Substitutions in a minibinder against a bacterial TrfB repressor domain protein

The target is a bacterial protein containing a TrfB transcriptional repressor domain, and the sequence used may be only part of it. The binder is a 94-residue helical minibinder. All structures and binding effects described here come from computation, not experiment.

Target sequence: MARKQTRSMTQEEWDRLLPAMQTFTHLSTEIGHSVLVKGESNKDVAERVGRTKQNVGSTVKRIWDLYQSLAVDIEGEKLRKVDVWIPEKLALKVLKEAEKYAINQSKVE

Starting binder sequence: DEYITPEDVERFEARLQGLSEEALQRIGLQLAELARREGIISDRQFDFLESEFGAFASERDTGSLASAMFDLLELLERKNARADDVIEIFEKNQ

Structure prediction before any mutation:
Amino acid sequence: MARKQTRSMTQEEWDRLLPAMQTFTHLSTEIGHSVLVKGESNKDVAERVGRTKQNVGSTVKRIWDLYQSLAVDIEGEKLRKVDVWIPEKLALKVLKEAEKYAINQSKVE
Amino acid sequence: DEYITPEDVERFEARLQGLSEEALQRIGLQLAELARREGIISDRQFDFLESEFGAFASERDTGSLASAMFDLLELLERKNARADDVIEIFEKNQ
Repeated sequence: MARKQTRSMTQEEWDRLLPAMQTFTHLSTEIGHSVLVKGESNKDVAERVGRTKQNVGSTVKRIWDLYQSLAVDIEGEKLRKVDVWIPEKLALKVLKEAEKYAINQSKVE
Repeated sequence: DEYITPEDVERFEARLQGLSEEALQRIGLQLAELARREGIISDRQFDFLESEFGAFASERDTGSLASAMFDLLELLERKNARADDVIEIFEKNQ
């Protein structure tokens, strides 16, 4: 079962993100640009920079999460990504209330 | 030495290979707290790092924890974090 990947950015979007990437190394930034902007595969980038495909994938995910956190920044409200087990009724309430913050989030399955 | 050196960073990075996810999380959060306290990162950058170290996730990708830790250690070295502070965090959480 394959999940469709839709993570990409234009160069213009990348340029707006880059000032917020001060906590990322130059190498991590290069990896992110190669995959998210240039569309290179994780495997090809990993081989070029001497890292594992898993490390490249993890780095790209971290940059993508940063991008999403900044794209839905509502005045006075700090956004957090949560990934925990909770009762189903609570999860449904949370997801319904989260819809108003979904402007730049990836497509939901 | 007053500040962590590139050799210190290499030593710490090598030690990450043997740490549990729980230890990586504890060390990562404490290093992020150090960076915030020293003005190396903003409160907003700290909040993002806190999320990356999985404070509220039931499962963690060890690769993501390690990736975030590598970047944080190199940031601390680049920004002249004090060696004693970083060493203490690693030793306290072995």

The starting site includes a target loop (Q22 to T25), a nearby helical face (T59, R62, D65, L66) and a charged stretch (K78, R80, D83). The binder meets it with helices 3 and 4. Each trial alters the running best, initially the starting design, and is compared with it.

Trial 1. The substitutions are D47S, E59K and A68P. Binder D47 forms salt bridges with target K78 and R80, E59 grazes target D83, and A68 lies against target R62. The variant is predicted to lose affinity and is dropped. S47 and K59 make no stable contact, and binder E50 loses its salt bridge to target R80. P68 still meets R62, but proline may distort helix 4, adding to the cost of the lost charge pairs.

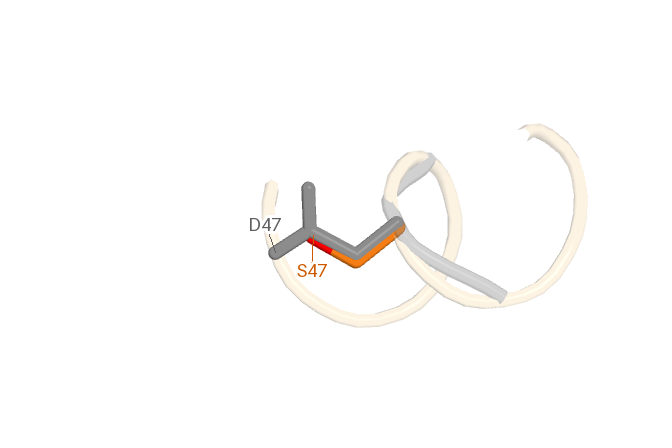
D47S, with the old binder laid onto the new pose, the old side chain gray and the new one orange; target residues, blue in close-ups, are too distant to be drawn here. Dashes in these pictures mark polar contacts in a single prediction; the description keeps to bonds found in a majority of the models.

Trial 2. The substitutions are S58L, E59I and S67A. Binder S58 shares a backbone hydrogen bond with target D83, which E59 brushes, and S67 hydrogen-bonds to target T59 and R62. The modelled result is poorer binding, so the starting design stays. L58 and I59 have no lasting contact, and A67 merely rests on target S58. Removing the hydroxyl at 67 plausibly contributes, as may the loss of binder D47's salt bridge to target R80.

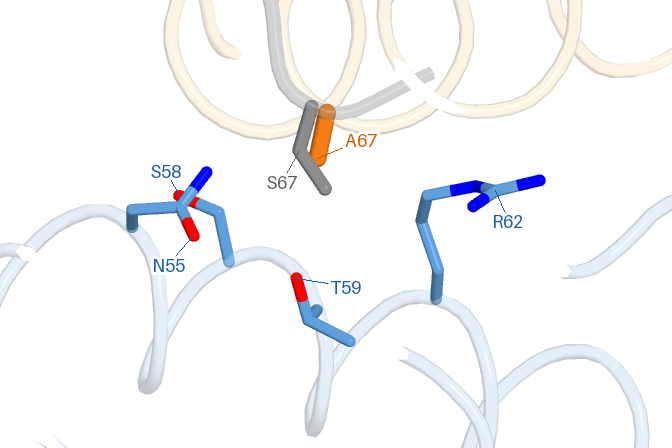
S67A with target N55, S58, T59 and R62.

Trial 3. The substitutions are I41M, A57F and D71N. Binder I41 just reaches target T23, and A57 sits against target D83. D71 contacts target F24, hydrogen-bonds to T25 and S28, and pairs with R62. In the prediction, the variant performs far worse than the running best and is discarded. No reliable pose emerges. Asparagine cannot form the salt bridge, a likely cost, although the other substitutions may share responsibility.

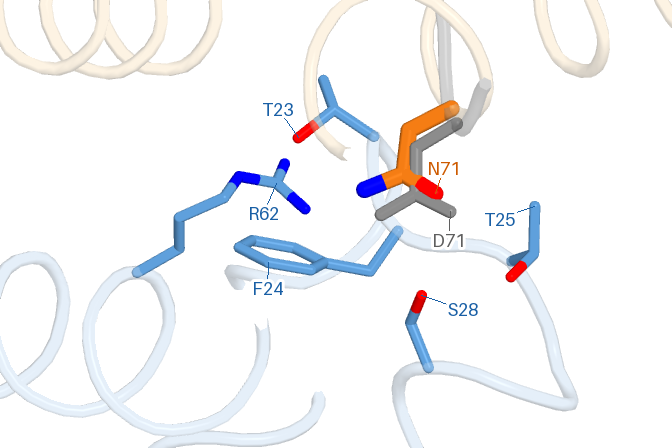
D71N, laid onto the earlier design's pose, with target T23, F24, T25, S28 and R62.

Trial 4. The substitutions are L49F, S64N, F70Y and L75Y. Binder L49, S64 and F70 only skim the target, at T23, S58/R62 and N55 respectively, while L75 rests on target T23. The computed call is greatly improved binding, and the variant becomes the running best. The pose shifts, and binder D47 leaves target K78 and R80. F49 now packs against target T23, N64 lies on target R62 and hydrogen-bonds to D65, and Y70 reaches target R51. Y75 covers target T25 and hydrogen-bonds to the F24 backbone. Larger side chains, several with polar tips, probably turn glancing contacts into a closer fit, though none can be credited alone.

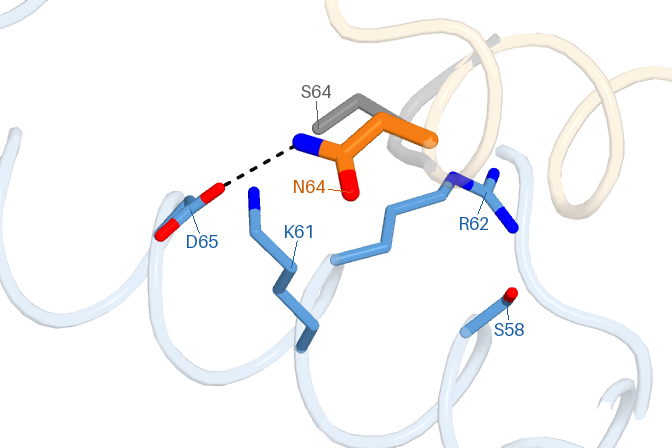
S64N, with the old binder laid onto the new pose, beside target S58, K61, R62 and D65.

Trial 5. The substitutions are F48G, E52K and A68Y. Binder F48 rests on target Q22, E52 hydrogen-bonds to target T23 and pairs with R62, and A68 also touches R62. The expected consequence is roughly preserved binding, and the running best is retained. The pose moves again, with G48 only grazing target T23 and K52 disengaged. Y68 spans target F24 and R62, and binder E13 and R60 find new partners, which may offset the losses.

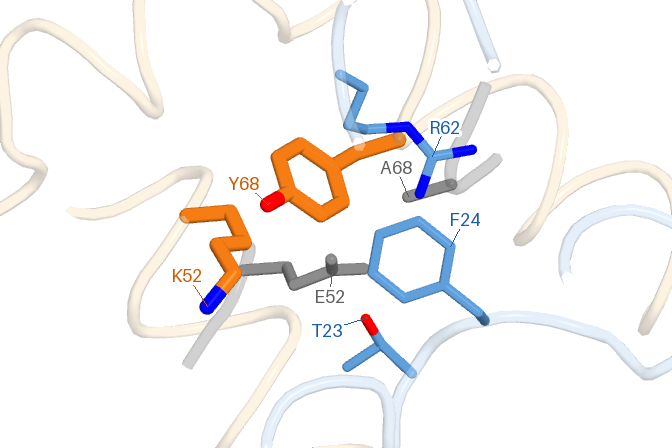
A68Y and E52K with target T23, F24 and R62.

Trial 6. The substitutions are F48L, R60G and A68V. Binder F48 contacts target Q22, loop residue R60 has no steady partner, and A68 contacts target R62. The variant is predicted to gain affinity and is carried forward. L48 and V68 keep the same partners, and G60 makes no contact. Binder N64 gains a hydrogen bond to target K61 and Y75 to the Q22 backbone, while S67 loses some bonding. A subtle adjustment of fit is possible, but the contacts give no clear explanation.

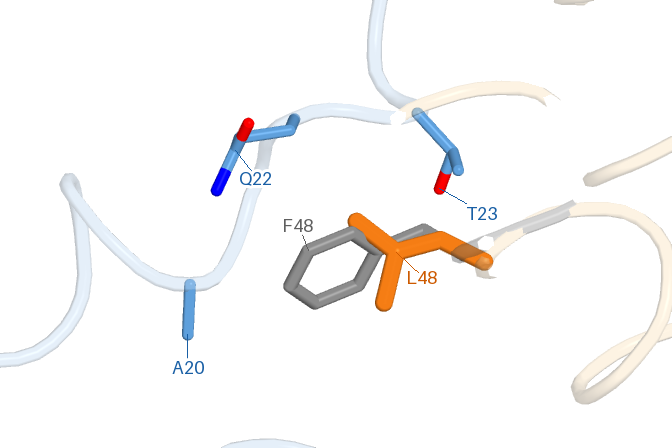
F48L with target A20, Q22 and T23.

Trial 7. The substitutions are Q45S, E52W and Y75V. Binder Q45 hydrogen-bonds to the target Q22 backbone, E52 bridges target T23 and R62, and Y75 bonds to and covers the same target loop. The prediction is much poorer binding, and the variant is set aside. It cannot be placed with confidence, perhaps because serine is too short and neither tryptophan nor valine reproduces the polar contacts it replaces.

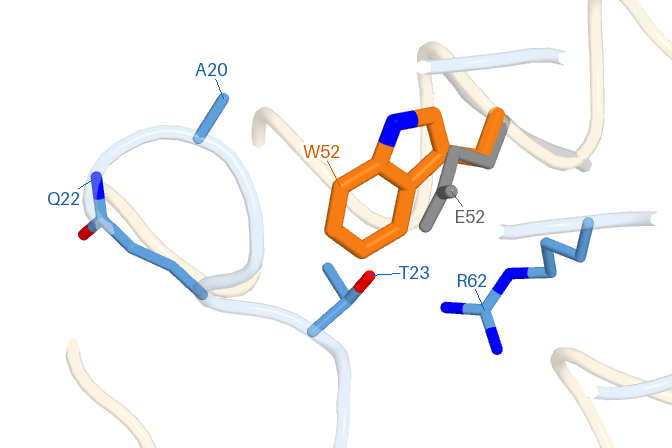
E52W, laid onto the earlier design's pose, with target A20, Q22, T23 and R62.

Trial 8. The substitutions are P6E, E10L and F53I. None of these binder residues, two in helix 1 and one in helix 3, has a steady target contact. As modelled, the variant performs better than the running best and replaces it. E6 forms a salt bridge with target R51, L10 packs against the same arginine, and Y70 moves to target N55. Helix 1 thus complements both the charge and the aliphatic stem of R51, a likely source of the gain. I53 remains off the interface, though an indirect effect is possible.

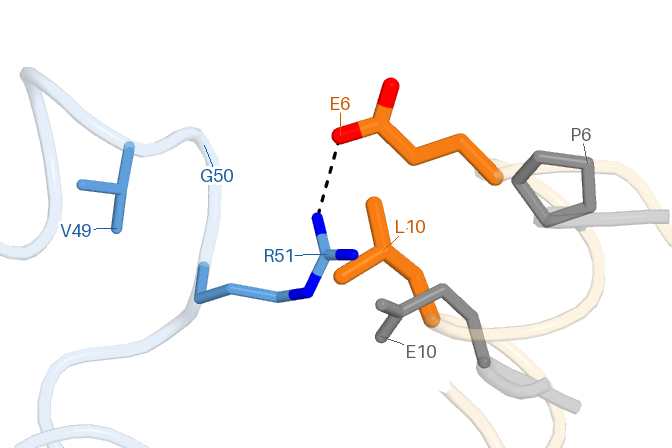
P6E and E10L with target V49, G50 and R51.

Trial 9. The substitutions are L48K, E52G and Y75Q. Binder L48 lies against target Q22, E52 links target T23 and R62, and Y75 engages target F24 and T25. The predicted call is greatly weakened binding, leaving the running best unchanged. No dependable complex is obtained. Losing the carboxylate and the ring together probably loosens the hold on the target loop, and glycine may also destabilize helix 3.

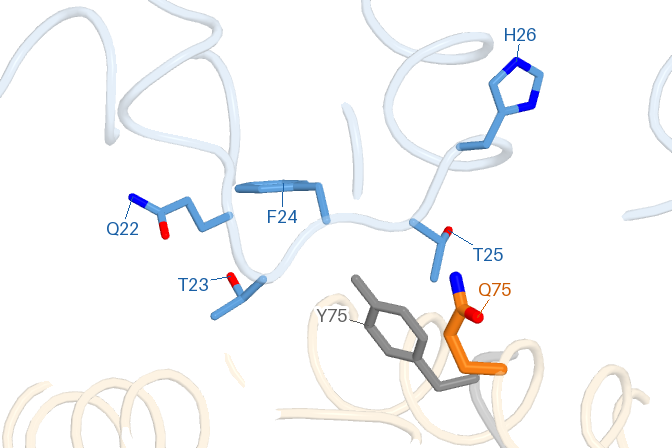
Y75Q, laid onto the earlier design's pose, with target Q22 to H26.

Trial 10. The substitutions are E6G, L10Q and N64H. Binder E6 and L10 hold target R51, while N64 hydrogen-bonds to target K61 and D65 and rests on R62. The computed consequence is far weaker binding, and the variant is dropped. G6 and Q10 release R51. H64 keeps the bond to D65 but not to K61, and binder D61 also loses its salt bridge to target K61. Either region could account for the decline.

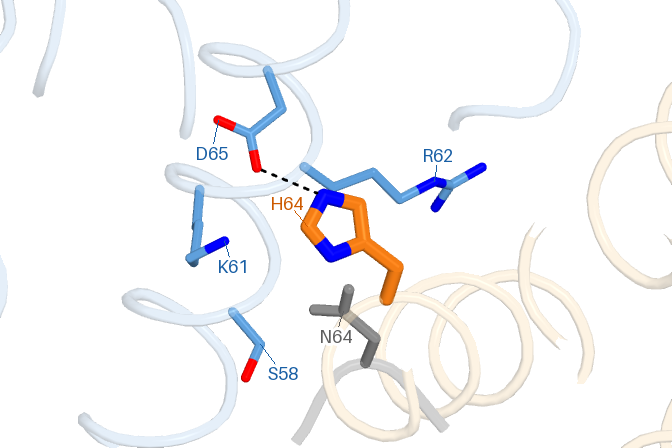
N64H with target S58, K61, R62 and D65.

Trial 11. The substitutions are E52K, N64F, Y70D and Y75M. Binder E52 engages target T23 and R62, N64 bonds to target K61 and D65, Y70 lies on target N55, and Y75 meets target F24 and T25. The variant is expected to lose much of its affinity and is not kept. Its pose is uncertain. E52K was tolerated in trial 5, so the simultaneous loss of an amide and both tyrosines is a likelier explanation than charge reversal alone.

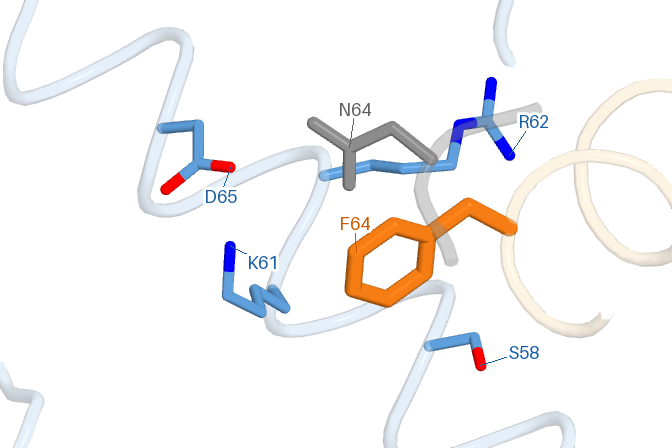
N64F with target S58, K61, R62 and D65.

Trial 12. The substitutions are E52A, D61E and Y70W. Binder E52 joins target T23 and R62, D61 pairs with target K61 close to the like-charged D65, and Y70 contacts target N55. The modelled result is much poorer binding, and the running best stands. E61 behaves like D61, and W70 touches both target R51 and N55, but A52 disengages. Losing the E52 contacts without the compensation seen in trial 5 may be responsible, as may the bulk of W70.

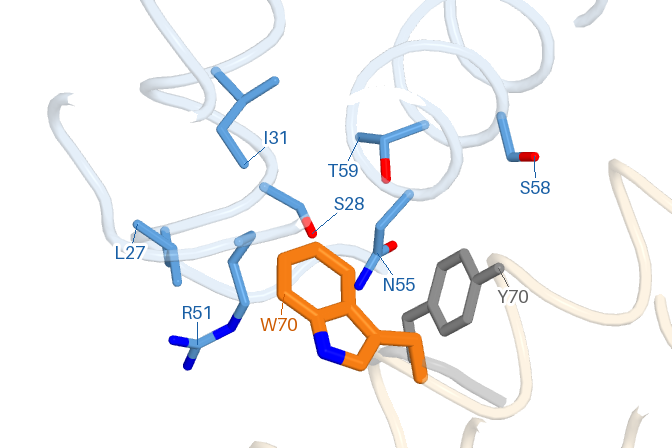
Y70W with nearby target residues, including L27, S28, R51 and N55.

Trial 13. The substitutions are F49V, S67T and Y75E. Binder F49 rests on target T23, S67 sits against target S58 and hydrogen-bonds to R62, and Y75 engages target F24 and T25. The variant is predicted to perform far worse than the running best and is discarded. No trustworthy pose results. Both rings facing the target loop are gone, and the extra methyl of threonine may crowd position 67.

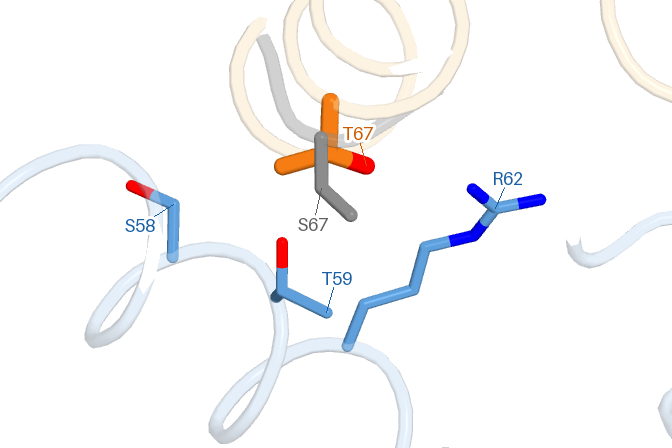
S67T with target S58, T59 and R62.

Trial 14. The substitutions are E13S, Q17N and N64W. Binder E13 hydrogen-bonds to target N55, Q17 to target Q54, and N64 to target K61 and D65. The computed call is greatly weakened binding, so none is adopted. The shorter S13 and N17 lose their partners, and binder E6 and L10 leave target R51. W64 still bonds to D65 but not K61. Helix 1 appears to detach, through either lost reach or displacement by the tryptophan.

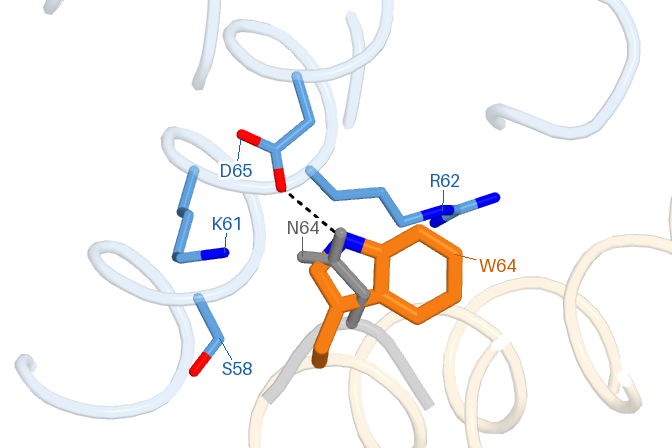
N64W with target S58, K61, R62 and D65.

Trial 15. The substitutions are E6W, N64M and E74T. Binder E6 and E74 both form salt bridges with target R51, E74 also touches target T25 and L27, and N64 bonds to target K61 and D65. The expected consequence is far weaker binding, and the variant is dropped. W6 lies against target L27 and R51, M64 against K61 and R62, and T74 against T25. Packing persists but apparently cannot replace the salt bridges and hydrogen bonds.

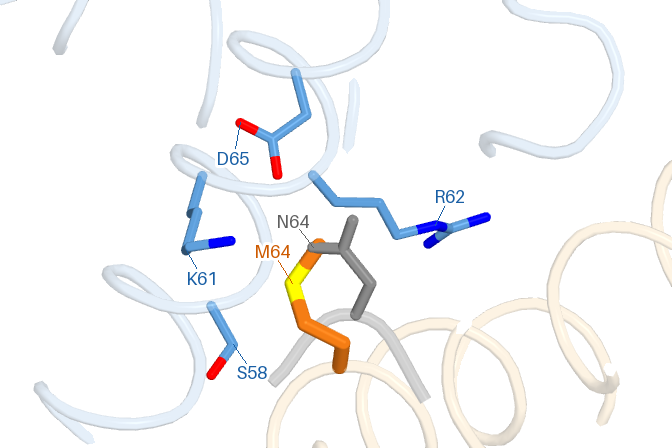
N64M with target S58, K61, R62 and D65.

Trial 16. The substitutions are E6M, F56M and Y75F. Binder E6 pairs with target R51, F56 grazes target R62, and Y75 covers target T25 and bonds to the F24 backbone. The variant is predicted to lose affinity and is not retained. M6 packs on R51, M56 on R62, and F75 on F24 and T25. The missing charge and hydroxyl are likely costs. The decline is milder than when position 75 loses its ring, although the accompanying substitutions differ.

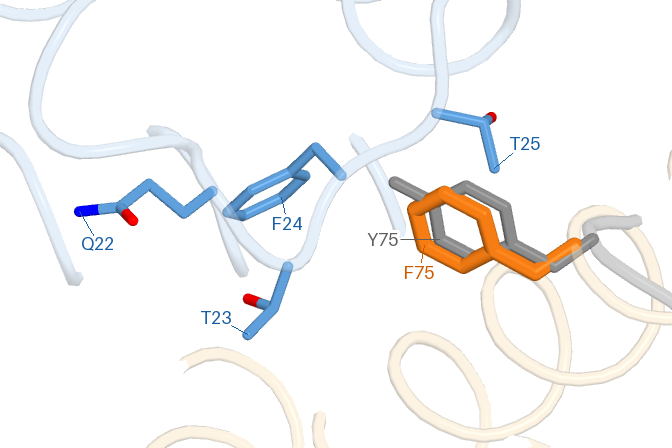
Y75F with target Q22, T23, F24 and T25.

Trial 17. The substitutions are F49N, Y70Q and Y75M. These binder rings lie on target T23, N55 and T25 respectively, with Y75 also bonding to the F24 backbone. The prediction is much poorer binding, and the running best remains. Each replacement touches the same residue, but the F24 bond disappears, binder E6 leaves target R51, and D71 loses a hydrogen bond to target T25. Broad, rigid rings probably seat the binder better than these flexible or smaller side chains.

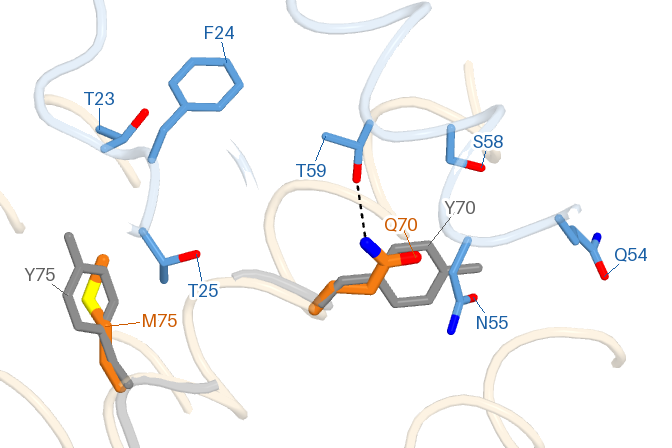
Y75M and Y70Q with target residues including T23, F24, T25 and N55.

The best design overall is that of trial 8, which also carries the substitutions of trials 4 and 6. Its interface is modelled with confidence, and it is predicted to bind far better than the starting design.

Final binder sequence: DEYITEEDVLRFEARLQGLSEEALQRIGLQLAELARREGIISDRQFDLFESEIGAFASEGDTGNLASVMYDLLEYLERKNARADDVIEIFEKNQ

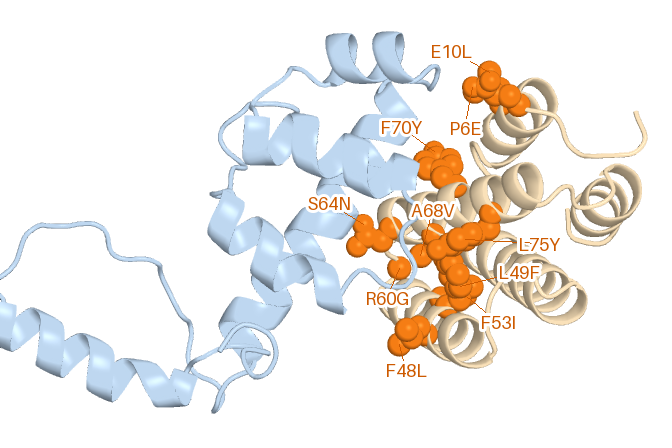
The final complex, with the target pale blue, the binder pale orange and side chains that differ from the start as orange spheres.

No substitution was tested alone, so the preferences are inferences. At the target's Q22 to T25 loop, the predictions favor aromatic binder residues: phenylalanine at 49 and tyrosine at 75, whose hydroxyl can reach the target backbone. Binder Q45 and L48 complete this edge. Around target R62 they favor carboxylates at 52 and 71, serine at 67 and valine at 68, although 52 and 68 tolerated other residues in a shifted pose. Asparagine at 64 suits target K61 and D65, and every variant with a bulkier residue there fared far worse. At target R51 they favor glutamates at 6 and 74 with leucine at 10, while binder E13, Q17 and Y70 meet target Q54 and N55.

The predictions argue against removing the rings at 49, 70 and 75, shortening the side chains by which helix 1 reaches the target, and trading salt bridges or hydrogen bonds for hydrophobic contact alone.